# Reading the interface of a minibinder and a translation factor

The surface this binder covers has two parts: a helical stretch near the start of the target, a translation factor, and a neighbouring set of strands carrying greasy and charged side chains. The binder is a three-helix protein of 65 residues.

Target sequence: MSFLKRLFRRSGEIASKKPVGKFKVDSVLDDGAISGEVLDGIIYSGYKLKPKGKKIVVPIMKIMRGKEEIEFAIEYDRVILLPEDKLKVEEGEILEVYAS

Starting binder: HAARRFRRPVTPRELGRATGMLAIMRAGREDLIPEMEEIVEEIPDEEAREMQRAFLDYLIERAAA

Co-folded model of the target and the binder:
């Protein structure tokens, strides 16, 4: 088993147990979309957003870069997340992202 | 019918590969790109292979920008 294949397996074990990404809110748009930056990790469409200290977890329905819908974003990408339901979040707030 | 394709959930194995490839690029180990490409092309499932190829291609594109 190569080093990379072992790393990939270990990374999957860790990611299944912890947040897979973090997202910093720049602004909240009128329709509830959230503009911001991925601070760490990976966000896939269908993953869930969780404000720290709250029990609320909301799926991400779409990820937009400009006018284009994309399937994933990684750290340092600036994107717009369209959550299933509006979240009460503030500018500068860091949201956790979960795969499940 | 939604004009949109139905997206299947990313599997734990796919997430592990994506997370691992991101970690390699974060570490500046671009010398490992050929081996990562080989591993991706060895994936038997066509859908998984295409998803992982797109992810790796994006990592490479971003590193070149």

All structures and binding outcomes here are computed, not measured. Each design alters the binder and is compared with the baseline, the best design so far.

## Design 1: A18V

Would one expect the A18V variant to bind less well than the baseline?

Result: Yes, much weaker binding is predicted. In helix 1, the binder's A18 only grazes target I42 and Y44, and with valine the binder cannot be placed reliably. Valine branches close to the backbone, which may be awkward in this helix.

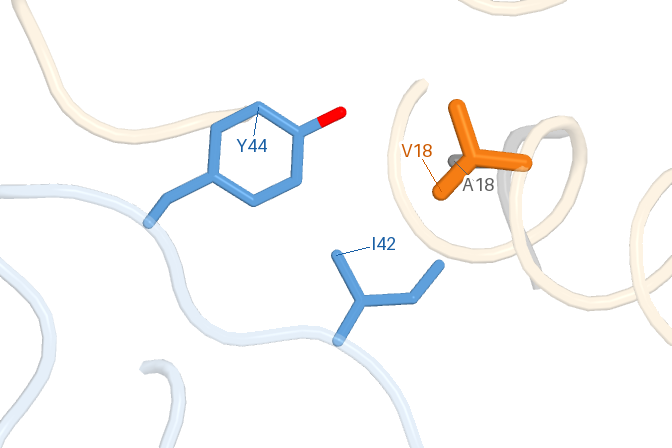
A18V beside target I42 and Y44, with the old side chain gray, the new one orange and target residues blue. These views use one predicted model apiece and draw its polar contacts as dashes; some don't hold up in repeat predictions, and the text doesn't count them.

## Design 2: E35D

Had the binder carried E35D, would it hold the target more firmly?

Result: No, about as firmly, by prediction. In helix 2, the binder's E35 hydrogen-bonds to target S2 and rests against L4. The shorter aspartate only brushes L4, so that hydrogen bond seems dispensable. The baseline keeps E35.

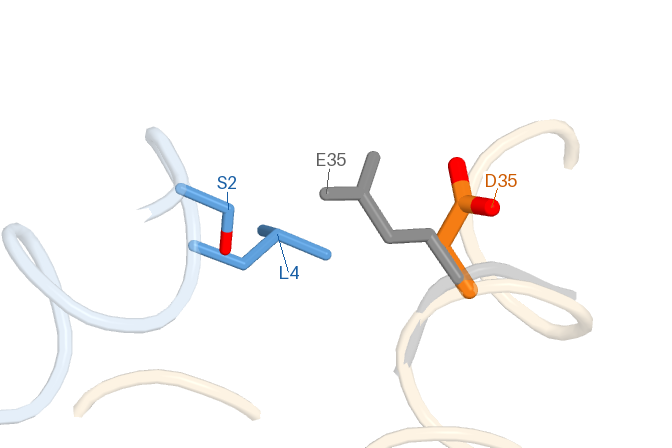
E35D near target S2 and L4.

## Design 3: F55I+R62E

What consequence does F55I+R62E have for binding?

Result: Predicted binding becomes far weaker, with no dependable bound arrangement. In helix 3, the binder's F55 lies against target I42, F72 and I74, while its R62 forms a salt bridge with target D77. Losing the ring could loosen the packing, and glutamate could repel D77, but the two effects cannot be separated here.

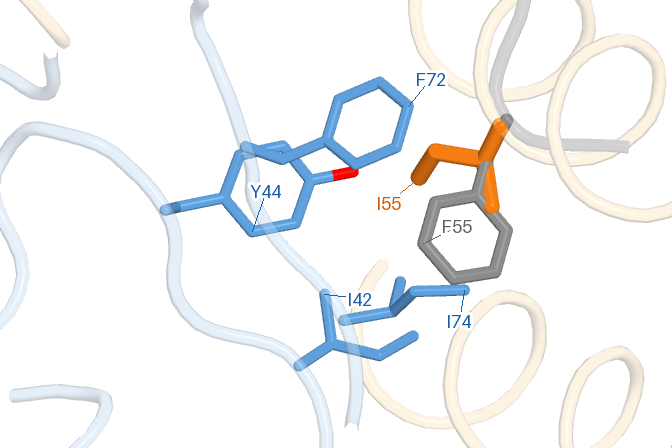
F55I among target I42, Y44, F72 and I74.

## Design 4: R62F

Is R62F an upgrade?

Result: No, a predicted downgrade. Besides pairing with target D77, the binder's arginine leans on I74 and hydrogen-bonds to the backbone of E75. Phenylalanine can make neither polar link and merely skims E75. New contacts elsewhere, with target V20 and Y47, apparently fail to compensate.

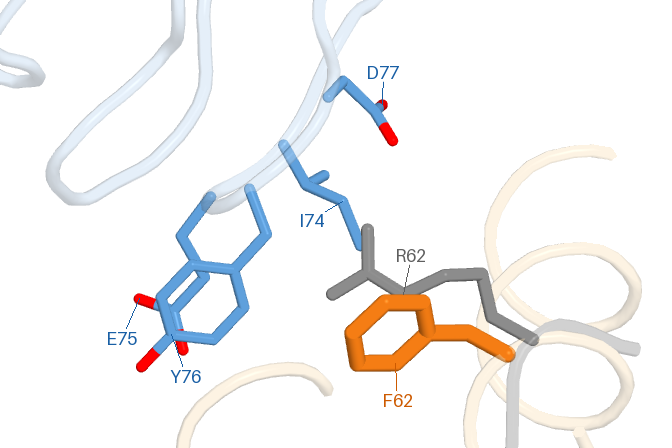
R62F beside target I74, E75, Y76 and D77.

## Design 5: V40I

Which direction does binding move with V40I?

Result: Upward, in the prediction. Neither side chain at this helix 2 position makes lasting contact with the target, so the contacts do not explain the gain. The extra carbon might improve the binder's own packing. V40I joins the baseline.

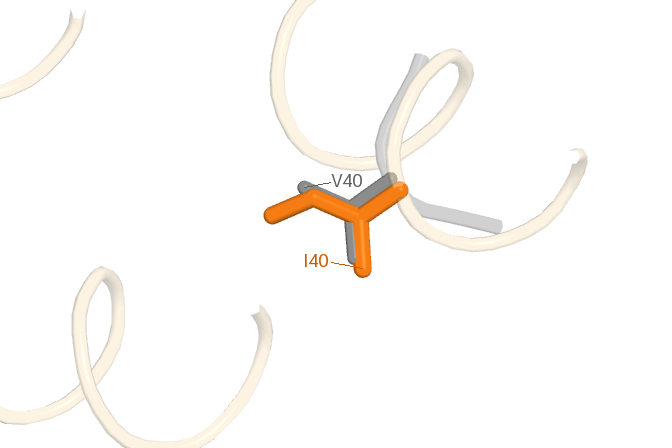
V40I, with no target residue close enough to draw.

## Design 6: R17I

Is the R17I variant expected to bind less well than the baseline?

Result: No, comparable binding is predicted. The binder's R17, in helix 1, lies against target F8, as does isoleucine. The contact probably relies on the carbon portion of arginine more than its charge. The baseline keeps R17.

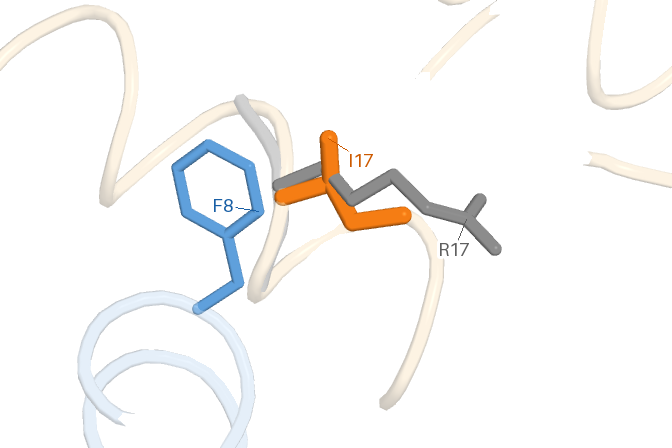
R17I next to target F8.

## Design 7: A18M+A23R

Would the binder hold on more firmly with A18M+A23R?

Result: No, it is predicted to hold less firmly. Methionine trades the binder's A18 contact with target Y44 for one with I42. Arginine, also in helix 1, hydrogen-bonds to target S11, where alanine had no stable contact. The added bond does not make the pair favorable, and neither change can be blamed individually.

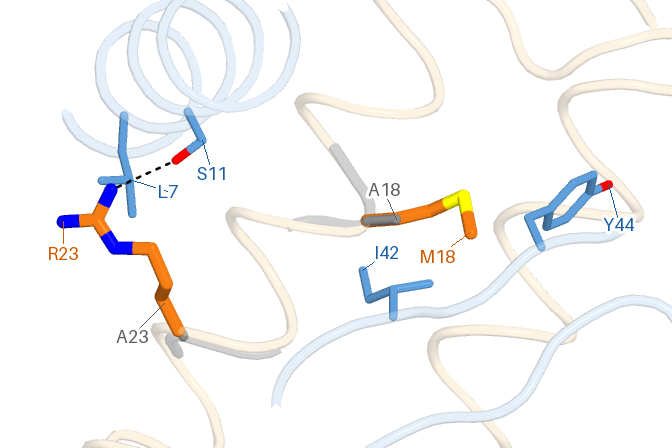
A18M+A23R with target L7, S11, I42 and Y44.

## Design 8: P12I+M51Q

What does P12I+M51Q do to binding?

Result: Predicted binding becomes stronger. Early in helix 1, the binder's proline hardly reaches target G12, whereas isoleucine settles against G12 and S16. In helix 3, glutamine lightly touches target Y44, where methionine had no steady partner. The binder's L15 also gains target V20. Fuller nonpolar coverage may help, but the credit belongs to the pair, and both changes enter the baseline.

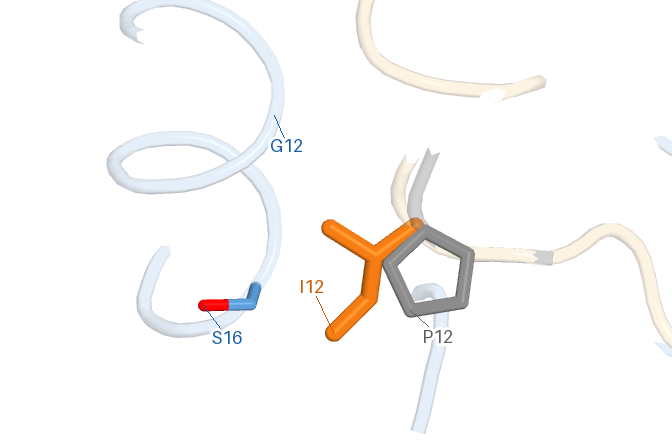
P12I beside target G12 and S16.

## Design 9: R26E

Does R26E count as an upgrade?

Result: No, a severe predicted downgrade. The binder's R26, in helix 1, forms salt bridges with target D40 and E75. Glutamate would bring a negative charge to these two acids, and repulsion probably explains why no convincing complex emerges.

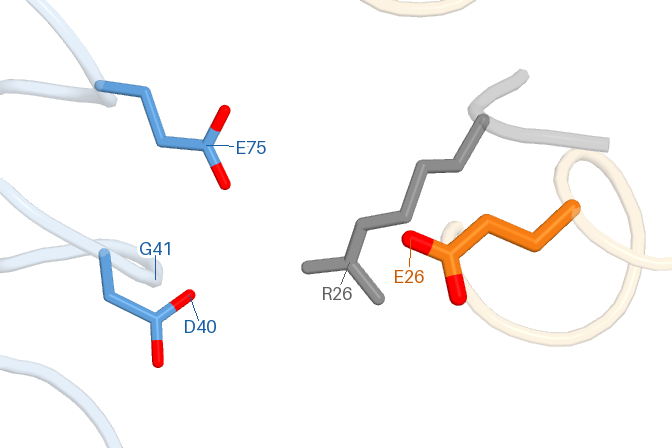
R26E near target D40, G41 and E75.

## Design 10: A18L

Which way does binding move with A18L?

Result: Predicted binding moves upward. Leucine keeps alanine's contact with target Y44 while the surroundings adjust: binder F55 gains Y44 as binder V10 leaves it, binder L15 exchanges target Y47 for A99, and binder T19 stops packing against target S11. Leucine suits helices and branches farther out than valine, so it may fill this space without strain. A18L is carried forward.

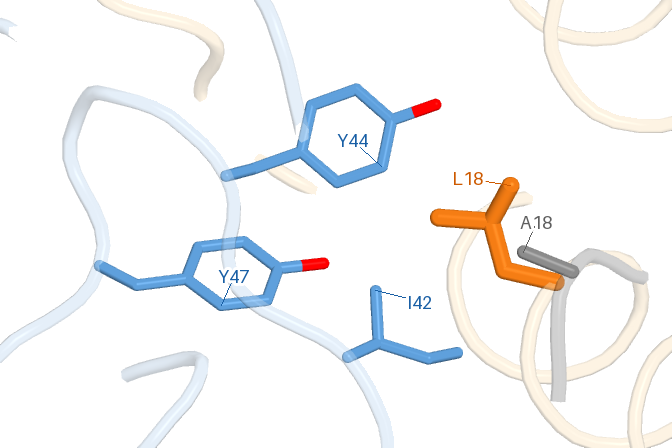
A18L with target I42, Y44 and Y47.

## Design 11: Y58F

Should one expect Y58F to bind less well than the baseline?

Result: Yes, far weaker binding is predicted, and the binder's placement becomes uncertain. Its Y58, in helix 3, packs against target F72, I74 and D77 and hydrogen-bonds to R65 and D77. Phenylalanine lacks only the hydroxyl, which suggests that those hydrogen bonds matter greatly.

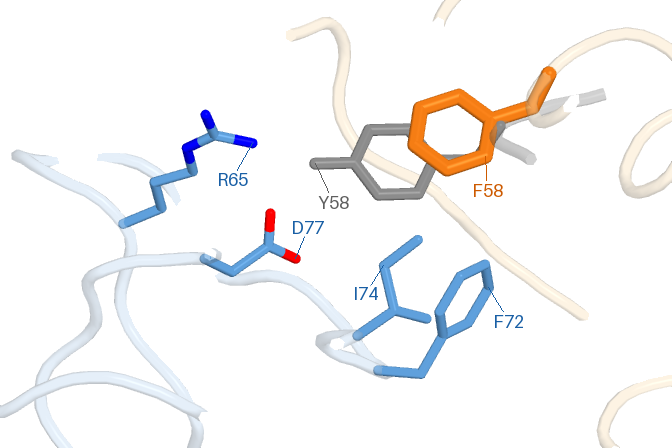
Y58F among target R65, F72, I74 and D77.

## Design 12: L18F

Had the binder carried L18F, would its grip be firmer?

Result: No, a looser grip is predicted. Phenylalanine meets target Y44 just as leucine does, but the binder's I24 loses target L7. The broad, rigid ring may nudge helix 1 out of its best fit.

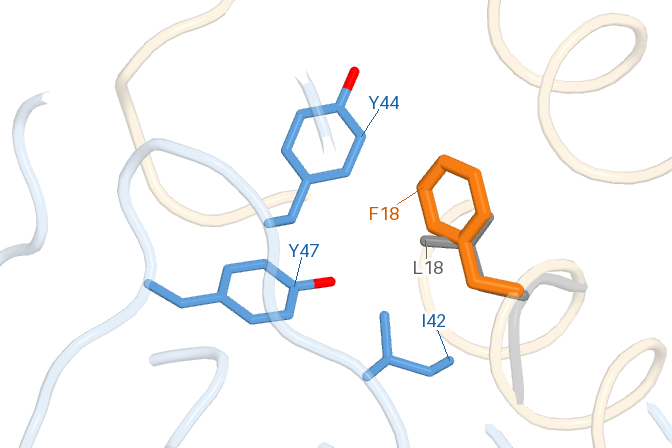
L18F with target I42, Y44 and Y47.

## Design 13: V10I

What consequence does V10I have?

Result: Essentially none; predicted binding is about the same. In the loop before helix 1, both valine and isoleucine rest on target Y47. The extra carbon finds no new partner, and the baseline keeps V10.

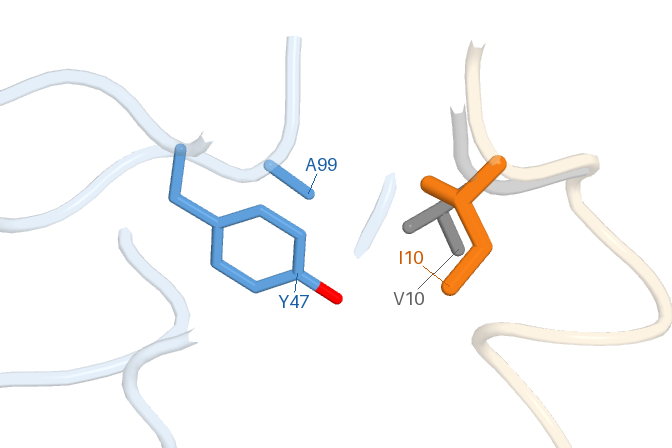
V10I near target Y47 and A99.

## Design 14: V10T+G20H

Is V10T+G20H an upgrade?

Result: No, a large predicted downgrade. The more polar threonine loses valine's contact with target Y47. In helix 1, the binder's G20 hydrogen-bonds to target S11 through its backbone; histidine also bonds to S11 and presses against L7, F8 and S11. The binder shifts, its R8 reaching target Y44, G46 and Y47 while its L15 and L22 lose contacts. Crowding by histidine is plausible, though threonine may contribute.

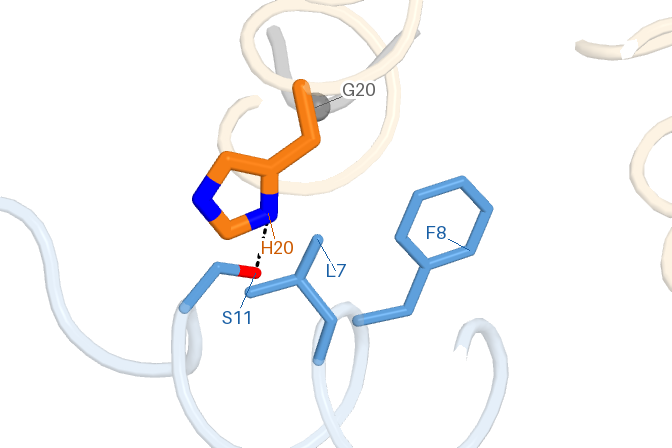
G20H against target L7, F8 and S11.

## Design 15: Y58N

In which direction does Y58N move binding?

Result: Sharply downward, by prediction, with no trustworthy placement. Asparagine can hydrogen-bond, but is probably too short to replace tyrosine's links to target R65 and D77, and it has no ring to lay against F72 and I74. Together with Y58F, this suggests that both ring and hydroxyl are needed.

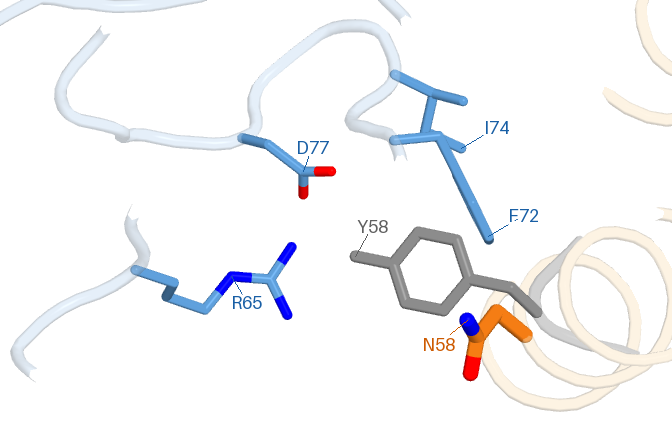
Y58N laid onto the baseline's pose, with target R65, F72, I74 and D77.

## Design 16: R17Y

Would R17Y be expected to weaken binding?

Result: Yes, weaker binding is predicted. Tyrosine touches target F8, as arginine and isoleucine do, so the contacts leave the loss unexplained. An aromatic ring may simply fit here less comfortably.

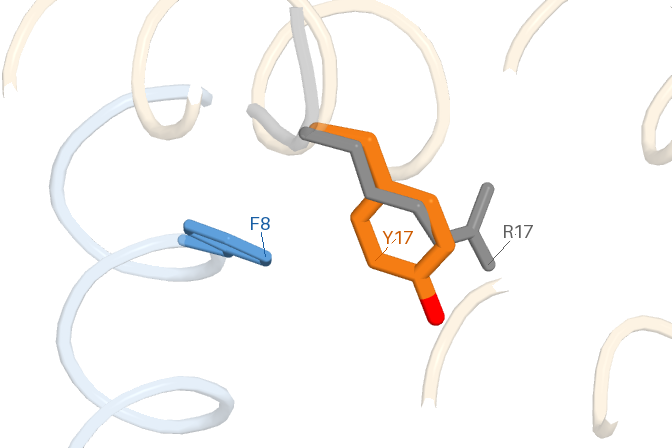
R17Y next to target F8.

## Design 17: G16S

Would G16S give the binder a firmer hold?

Result: No, a much weaker hold is predicted. The binder's G16, in helix 1, just grazes target F8, S11 and G12. Serine adds a hydrogen bond to the backbone of F8, and binder T19 and I24 gain contacts, but binder I12 loses target G12. Even a small side chain may be too much where the two helices approach closely.

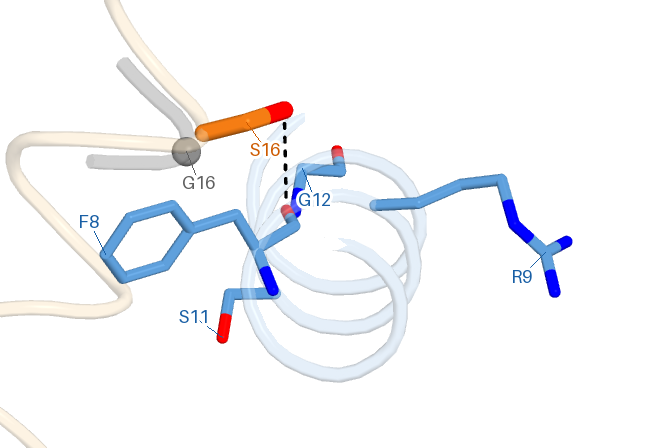
G16S beside target F8, R9, S11 and G12.

## Design 18: M21L

What consequence does M21L have for binding?

Result: Predicted binding becomes far weaker, and the complex cannot be modelled with confidence. The binder's M21, in helix 1, packs against target F8. Leucine is also greasy, but its branched shape may not follow the ring as flexible methionine can.

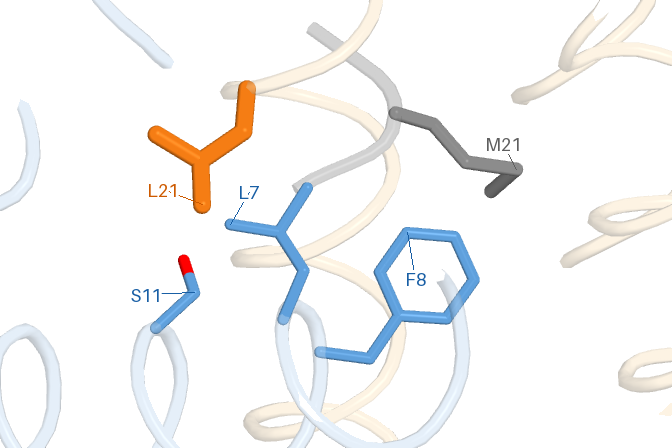
M21L laid onto the baseline's pose, with target L7, F8 and S11.

## What this target wants from a binder

The best design is design 10, carrying P12I+A18L+V40I+M51Q. It is predicted to bind far better than the starting binder, with a confidently modelled interface.

Best binder: HAARRFRRPVTIRELGRLTGMLAIMRAGREDLIPEMEEIIEEIPDEEAREQQRAFLDYLIERAAA

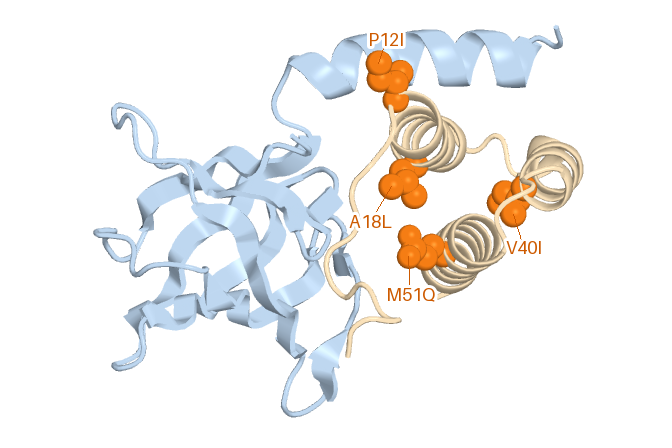
The whole final complex, with the target pale blue, the binder pale orange and side chains that differ from the start as orange spheres.

Along the target's helical stretch, the predictions favor a close nonpolar fit. Binder M21 suits target F8, while binder I24, L32, M36 and I39, which were not varied, add to the cover over target L4, L7 and F8. Glycine is favored at binder position 16 and probably at 20. Binder I12 with Q51 is favored as a pair, and I40 helps without steady target contact.

Over the strands, the predictions favor leucine at binder position 18 against target Y44, and tyrosine at 58 to combine packing with hydrogen bonds. Arginines at binder positions 26 and 62 complement target D40, E75 and D77. Binder F55 covers the greasy patch, though it was never changed alone.

Binder positions 10, 17 and 35 tolerate isoleucine, isoleucine and aspartate respectively, without predicted gain. The predictions argue against acids facing the target's acids, rings at binder positions 17, 18 and 62, and added bulk where the helices meet. They also warn against trusting similar-looking side chains, as A18V, M21L and Y58F show.